Side-chain changes in a minibinder against a CdiI immunity protein

The surface covered by this binder was a patch of helices and loops, where exposed isoleucines, a phenylalanine and a proline lay among acidic side chains. It belonged to our target, a CdiI immunity protein domain-containing protein from Enterobacterales.

The target sequence was: MDKNIEKPCELDNLVIIYFGQDCDIFDENCDFDNLLNEYLNTSSAFSLRMLLANLSELNGQSDRYEVLLGRYNGEFAPERWGLTAQEWLDIVNQRLIDYMHEKGYSTELSHF

The 70-residue starting binder was: MTRAEKFILASVRIIKRMFQRAKANPEAKGIYSLDGVIELGIFIVSSFGLEPADEQKGLDLIEEAYKEVQ

Folding the sequences together gives this model.
Amino acid sequence: MDKNIEKPCELDNLVIIYFGQDCDIFDENCDFDNLLNEYLNTSSAFSLRMLLANLSELNGQSDRYEVLLGRYNGEFAPERWGLTAQEWLDIVNQRLIDYMHEKGYSTELSHF
Amino acid sequence: MTRAEKFILASVRIIKRMFQRAKANPEAKGIYSLDGVIELGIFIVSSFGLEPADEQKGLDLIEEAYKEVQ
Repeated sequence: MDKNIEKPCELDNLVIIYFGQDCDIFDENCDFDNLLNEYLNTSSAFSLRMLLANLSELNGQSDRYEVLLGRYNGEFAPERWGLTAQEWLDIVNQRLIDYMHEKGYSTELSHF
Repeated sequence: MTRAEKFILASVRIIKRMFQRAKANPEAKGIYSLDGVIELGIFIVSSFGLEPADEQKGLDLIEEAYKEVQ
């Protein structure tokens, strides 16, 4: 995550576009499940593997919640959905893995 | 509105707002600097899997948003 501070990553797409201030473009009520489903159902297997890699790198950091909230300050407020940063990350990570398994996408990051 | 149209609308709106913030804060870093927002906009539009015409439309609108903020 630190070496990507200056570079875009797939987590930026999920957070800034779908869970940002303009989330109502994708769902009138900005419902958490509807937003996440819109992202998952419109993303390629490649994009989802990039997200899985981003989340794996972030979750390996002891300050991961500060990193998440700090990177997206002003665009992202998980309390909007009644969630802590930890709850948001845990739900998204589990939902991503479950979705990729349902689609038959490999969740093995070293697999090529 | 189609899925592609929703995505382009959201992306351009957000990126334009980020251009405005970057111009107002020249000390911004990373994806929030002016150059960083350009790269972010290109990354987002290019990563969605749009048909080439829609991707080009998205990229053109990002460039237009940049010019409007200057």

However plausible they seem, the structures and binding effects here were all computed, not measured. Each variant was made from the best design up to that point, which I will call the baseline.

Changing binder phenylalanine 7 to leucine probably improved binding, and by a large margin. In the first helix, the phenylalanine had rested on target Ile17, whereas leucine settled against target Phe26. Binder Ser47 gained a hydrogen bond to target Asn13, although a salt bridge and some packing were lost elsewhere. The smaller hydrophobic side chain may have let the helices seat better. This variant became the baseline.

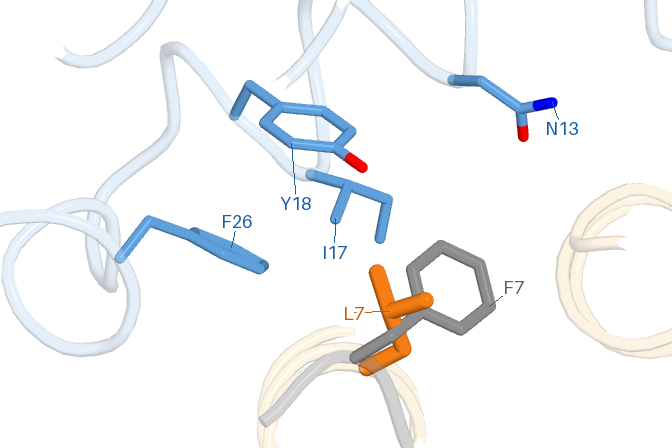
Binder phenylalanine 7 (gray) to leucine (orange), with target Asn13, Ile17, Tyr18 and Phe26 in blue. These views use one predicted model apiece and draw its polar contacts as dashes; some don't hold up in repeat predictions, and the text doesn't count them.

The binder with alanine 10 to leucine and arginine 21 to tyrosine was predicted to bind far less avidly than the baseline. Along the first helix, position 10 moved from target Phe26 to Ile17. Position 21 gave up a salt bridge to target Glu75 and a hydrogen bond to the Gly74 backbone, lying instead against target Lys7 and Pro8. The whole binder shifted. Added bulk, lost charge or both could have been responsible, and neither change was kept.

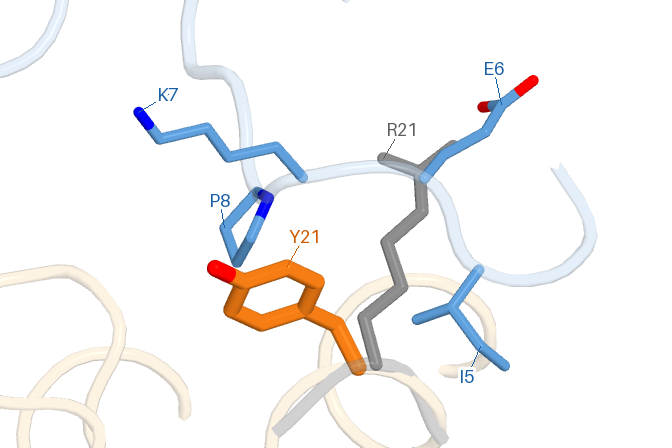
Arginine 21 to tyrosine, with the old binder laid onto the new pose, near target Ile5, Glu6, Lys7 and Pro8.

With binder arginine 3 changed to tyrosine, predicted engagement with the target faded sharply. This first-helix arginine had leaned on target Thr42 and hydrogen-bonded to its backbone. Tyrosine hydrogen-bonded to target Tyr18 and Thr42 and also touched Phe26 and Glu38, so the contacts alone did not explain the loss. Perhaps a positive charge suited this acidic target better. Arginine stayed.

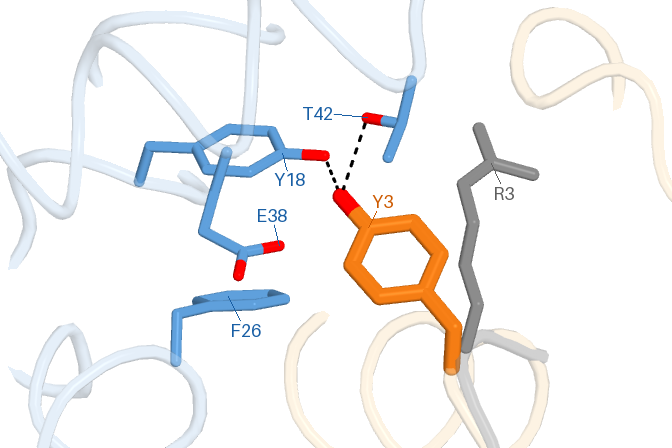
Arginine 3 to tyrosine, with target Tyr18, Phe26, Glu38 and Thr42.

Given tyrosine 32 to histidine, in the binder's loop, the next variant was expected to surpass the baseline in binding. Both residues hydrogen-bonded to the backbone of target Arg71, while the smaller histidine showed less packing there. Nothing in those contacts clearly accounted for the gain. Histidine was carried forward.

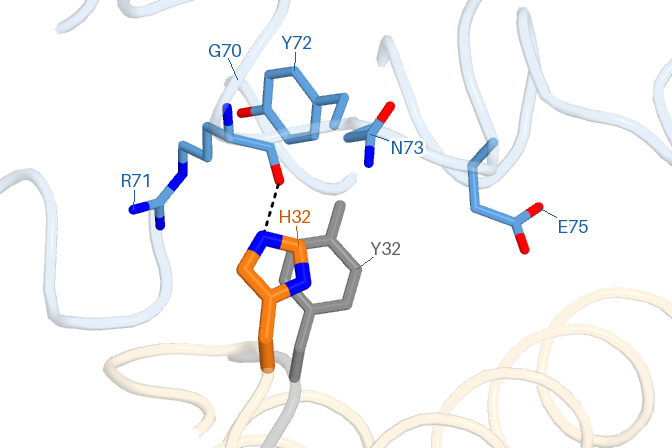
Tyrosine 32 to histidine, with target Gly70, Arg71, Tyr72, Asn73 and Glu75.

Introduced together, isoleucine 42 to lysine and glutamate 63 to lysine were neutral for modelled binding. These positions, in the binder's second and third helices, had no lasting contact with the target before or after. The baseline stood.

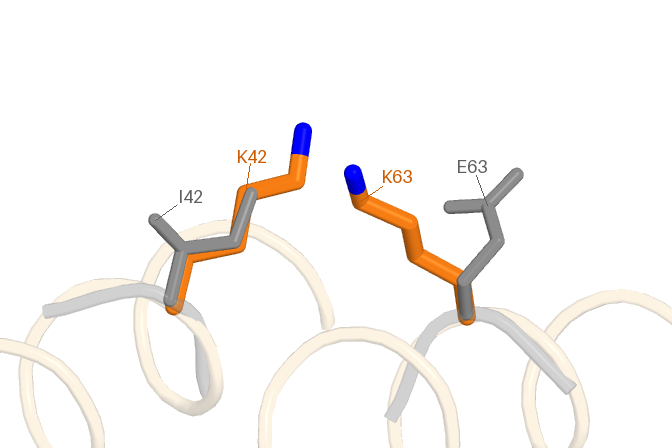
Isoleucine 42 to lysine and glutamate 63 to lysine, with no target residue near enough to draw.

Serine 11 to alanine with isoleucine 14 to alanine, both in the binder's first helix, improved predicted binding. Position 11 only grazed target Ile17 either way. Isoleucine 14 had pressed against target Ile16, Ile17 and Glu75, and alanine kept only faint contacts. However, binder Ala10 now reached target Ile17, and binder Met18 and Arg21 packed against target Glu75. Less bulk may have let the neighbors approach, and alanine generally favors helices, but neither change could be credited alone. Both entered the baseline.

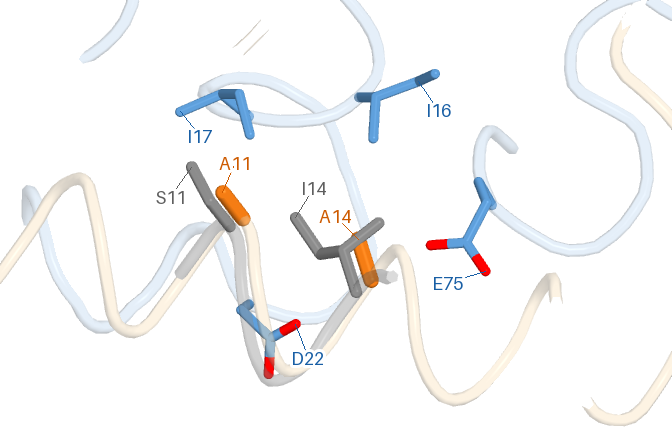
Isoleucine 14 to alanine and serine 11 to alanine, with target Ile16, Ile17, Asp22 and Glu75.

The binder with isoleucine 38 to leucine and glutamate 63 to lysine was expected to bind about as avidly as the baseline. Old and new side chains at these second- and third-helix sites had no steady hold on the target, and the changes were dropped.

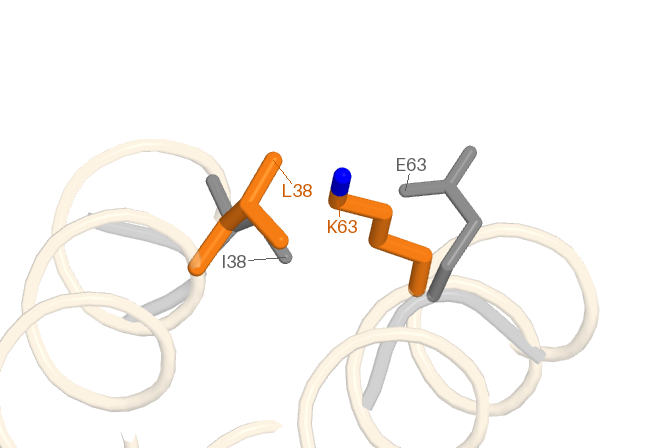
Isoleucine 38 to leucine and glutamate 63 to lysine, with no target residue close enough to show.

With binder aspartate 35 to glutamate and serine 46 to lysine, computed engagement remained steady. Both sat in the second helix without persistent target contacts, which probably explained the indifference. Neither was retained.

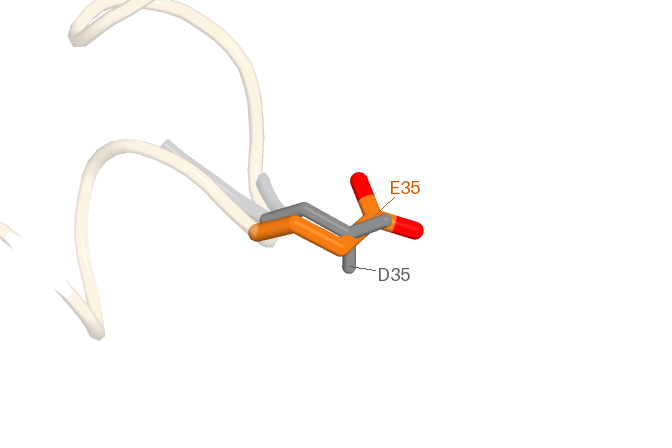
Aspartate 35 to glutamate, with no target residue within drawing range.

Given leucine 40 to lysine, the variant was expected roughly to equal the baseline in binding. This second-helix leucine had rested on target Pro8 and Asp12. Lysine merely brushed them and Ile16, forming no salt bridge with the aspartate. New packing by binder Met18 and Ile31 may have compensated. Leucine remained.

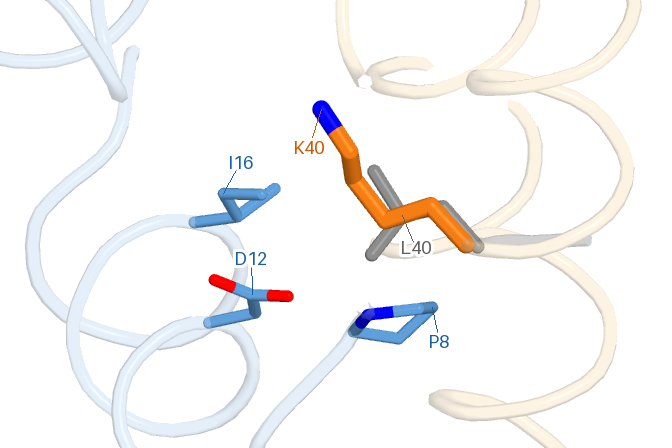
Leucine 40 to lysine, with target Pro8, Asp12 and Ile16.

Introduced into the binder, leucine 9 to isoleucine and phenylalanine 43 to arginine were predicted to be neutral. Position 9, in the first helix, still lay against target Ile25. In the second helix, arginine preserved the ring's contacts with target Pro8, Cys9 and Glu10, adding a salt bridge to Glu10 and a hydrogen bond to Asn13. The cost of stripping water from charged groups may have offset those bonds. The pair was set aside.

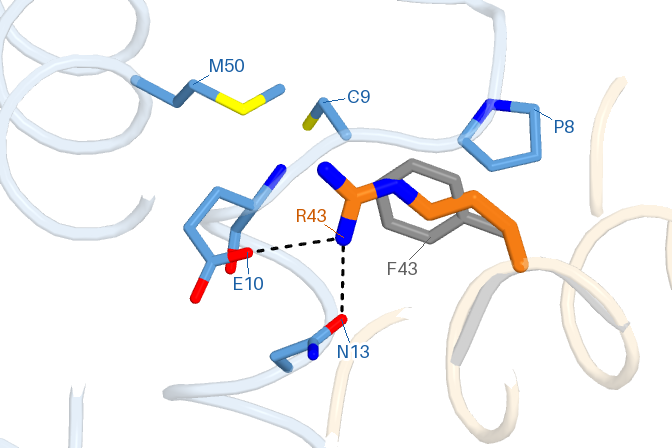
Phenylalanine 43 to arginine, with target Pro8, Cys9, Glu10, Asn13 and Met50.

Binder arginine 21 to leucine made no real difference to predicted binding. The salt bridge to target Glu75 and the packing around Gly74 disappeared, while binder Leu40 picked up target Ile16. The bridge therefore seemed dispensable in this baseline, hinting that lost charge alone had not caused the earlier setback with binder Leu10 and Tyr21. Arginine was kept.

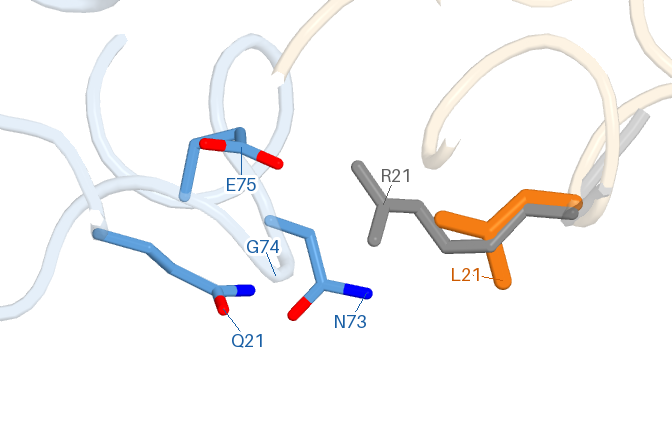
Arginine 21 to leucine, with target Gln21, Asn73, Gly74 and Glu75.

The binder with lysine 6 to glutamine and histidine 32 to arginine was modelled as binding about as avidly as the baseline. In the first helix, glutamine kept lysine's contact with target Ile25 and added a hydrogen bond to its backbone. Arginine held the backbone bond to target Arg71, added another to Ile5 and paired with Asp12. It also brought positive charge close to target Arg71, possibly cancelling those gains. Neither change was adopted.

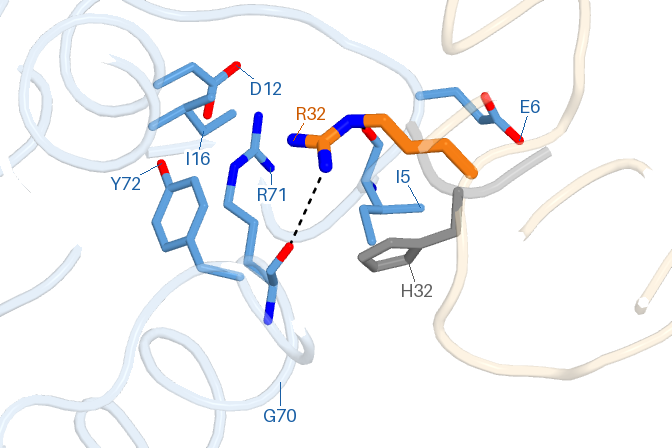
Histidine 32 to arginine, with target residues including Ile5, Asp12 and Arg71.

After binder phenylalanine 43 was changed to serine, predicted engagement held level. Serine still touched target Pro8 but no longer reached Cys9 or Glu10. Together with the arginine variant, this suggested that the aromatic ring was not essential. The baseline was unchanged.

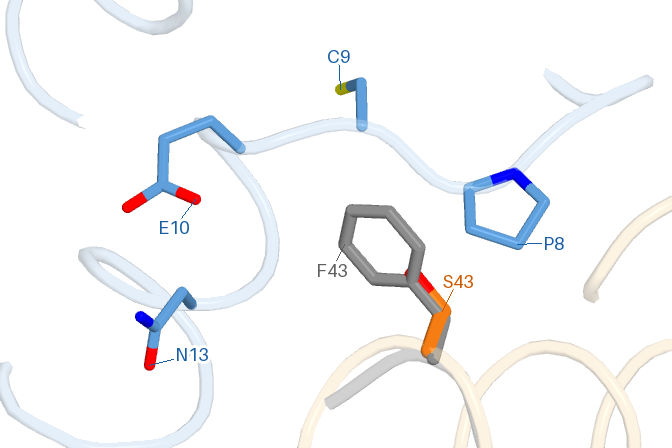
Phenylalanine 43 to serine, with target Pro8, Cys9, Glu10 and Asn13.

Given leucine 7 to isoleucine, the binder was expected to match the baseline. Both isomers nestled against target Phe26, so the site apparently preferred a medium aliphatic side chain to phenylalanine, wherever it branched. Leucine stayed.

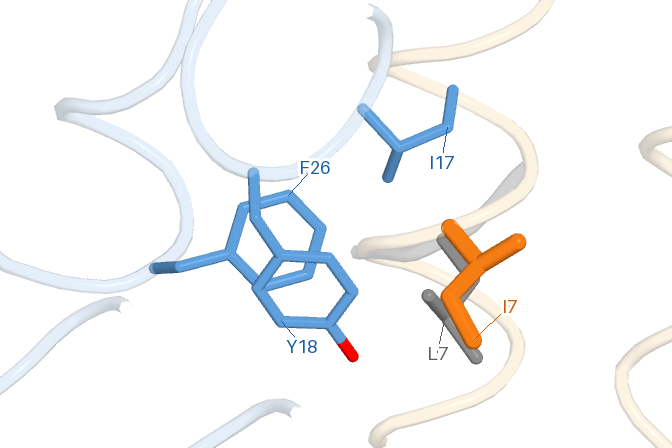
Leucine 7 to isoleucine, with target Ile17, Tyr18 and Phe26.

Introduced at this stage, binder histidine 32 to tyrosine was neutral for computed binding. Tyrosine kept the packing and backbone bond at target Arg71 and also touched Ile5. This reversed an earlier favorable change without an evident penalty. The binder had since acquired Ala11 and Ala14, so context may have mattered, though the contacts did not settle it. Histidine remained.

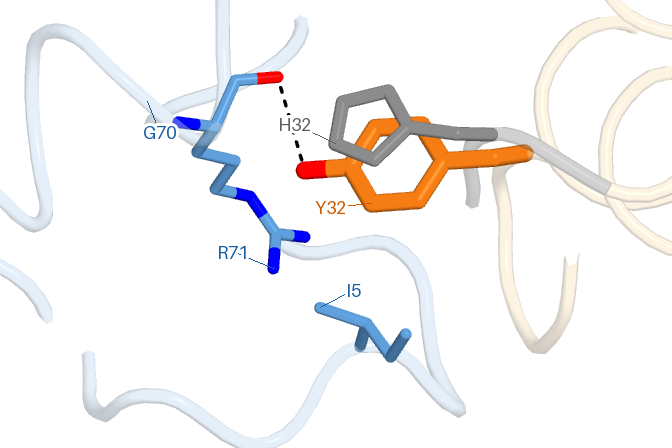
Histidine 32 to tyrosine, with target Ile5, Gly70 and Arg71.

Isoleucine 31 to leucine, in the binder's loop, left predicted binding about the same. Leucine maintained contact with target Lys7 and Pro8 and exchanged Arg71 for Glu6, apparently an even trade. It was not carried forward.

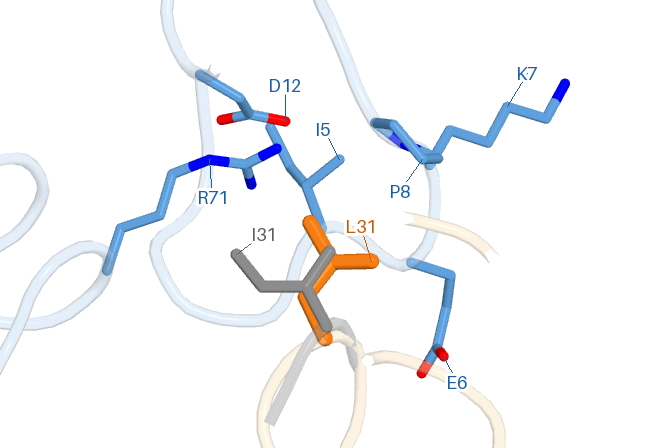
Isoleucine 31 to leucine, with target residues including Glu6, Lys7, Pro8 and Arg71.

The best design overall thus combined phenylalanine 7 to leucine, serine 11 to alanine, isoleucine 14 to alanine and tyrosine 32 to histidine. It was predicted to bind far better than the start, through a confidently modelled interface.

Its sequence was: MTRAEKLILAAVRAIKRMFQRAKANPEAKGIHSLDGVIELGIFIVSSFGLEPADEQKGLDLIEEAYKEVQ

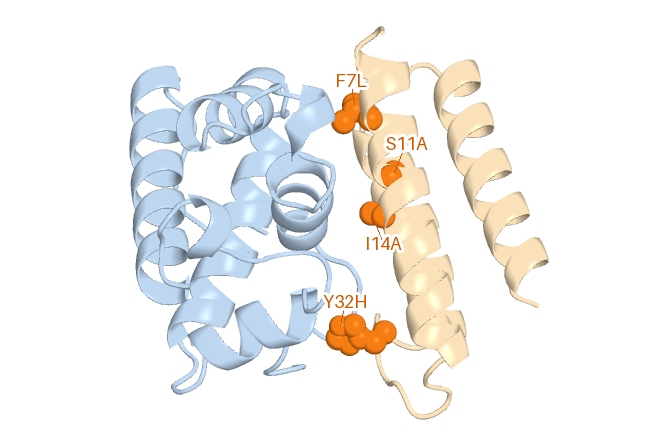
The final complex, with the target pale blue, the binder pale orange and side chains that differ from the start as orange spheres.

So what did this target want? Along the binder's first helix, the predictions favored leucine or isoleucine at position 7 against target Phe26, a small alanine at 10 against target Ile17 and Phe26, and alanines at 11 and 14, tested only as a pair. They favored arginine over tyrosine at position 3, beside target Thr42. Binder Arg13 and Arg17 supplied salt bridges to the target's acidic Asp22 and Glu75, although neither arginine was varied.

The binder's loop and second helix covered target Pro8, Asn13 and Arg71, and the sites tested there were more forgiving. Position 31 accepted isoleucine or leucine, and position 32 accepted histidine, tyrosine or arginine, each bonding to the target backbone. Positions 40 and 43 tolerated quite different chemistries, while extra polar bonds and changes away from the interface brought no clear gain. Above all, the predictions favored avoiding the aromatic residues tried at binder positions 3 and 7, and the combination of leucine at 10 with tyrosine at 21.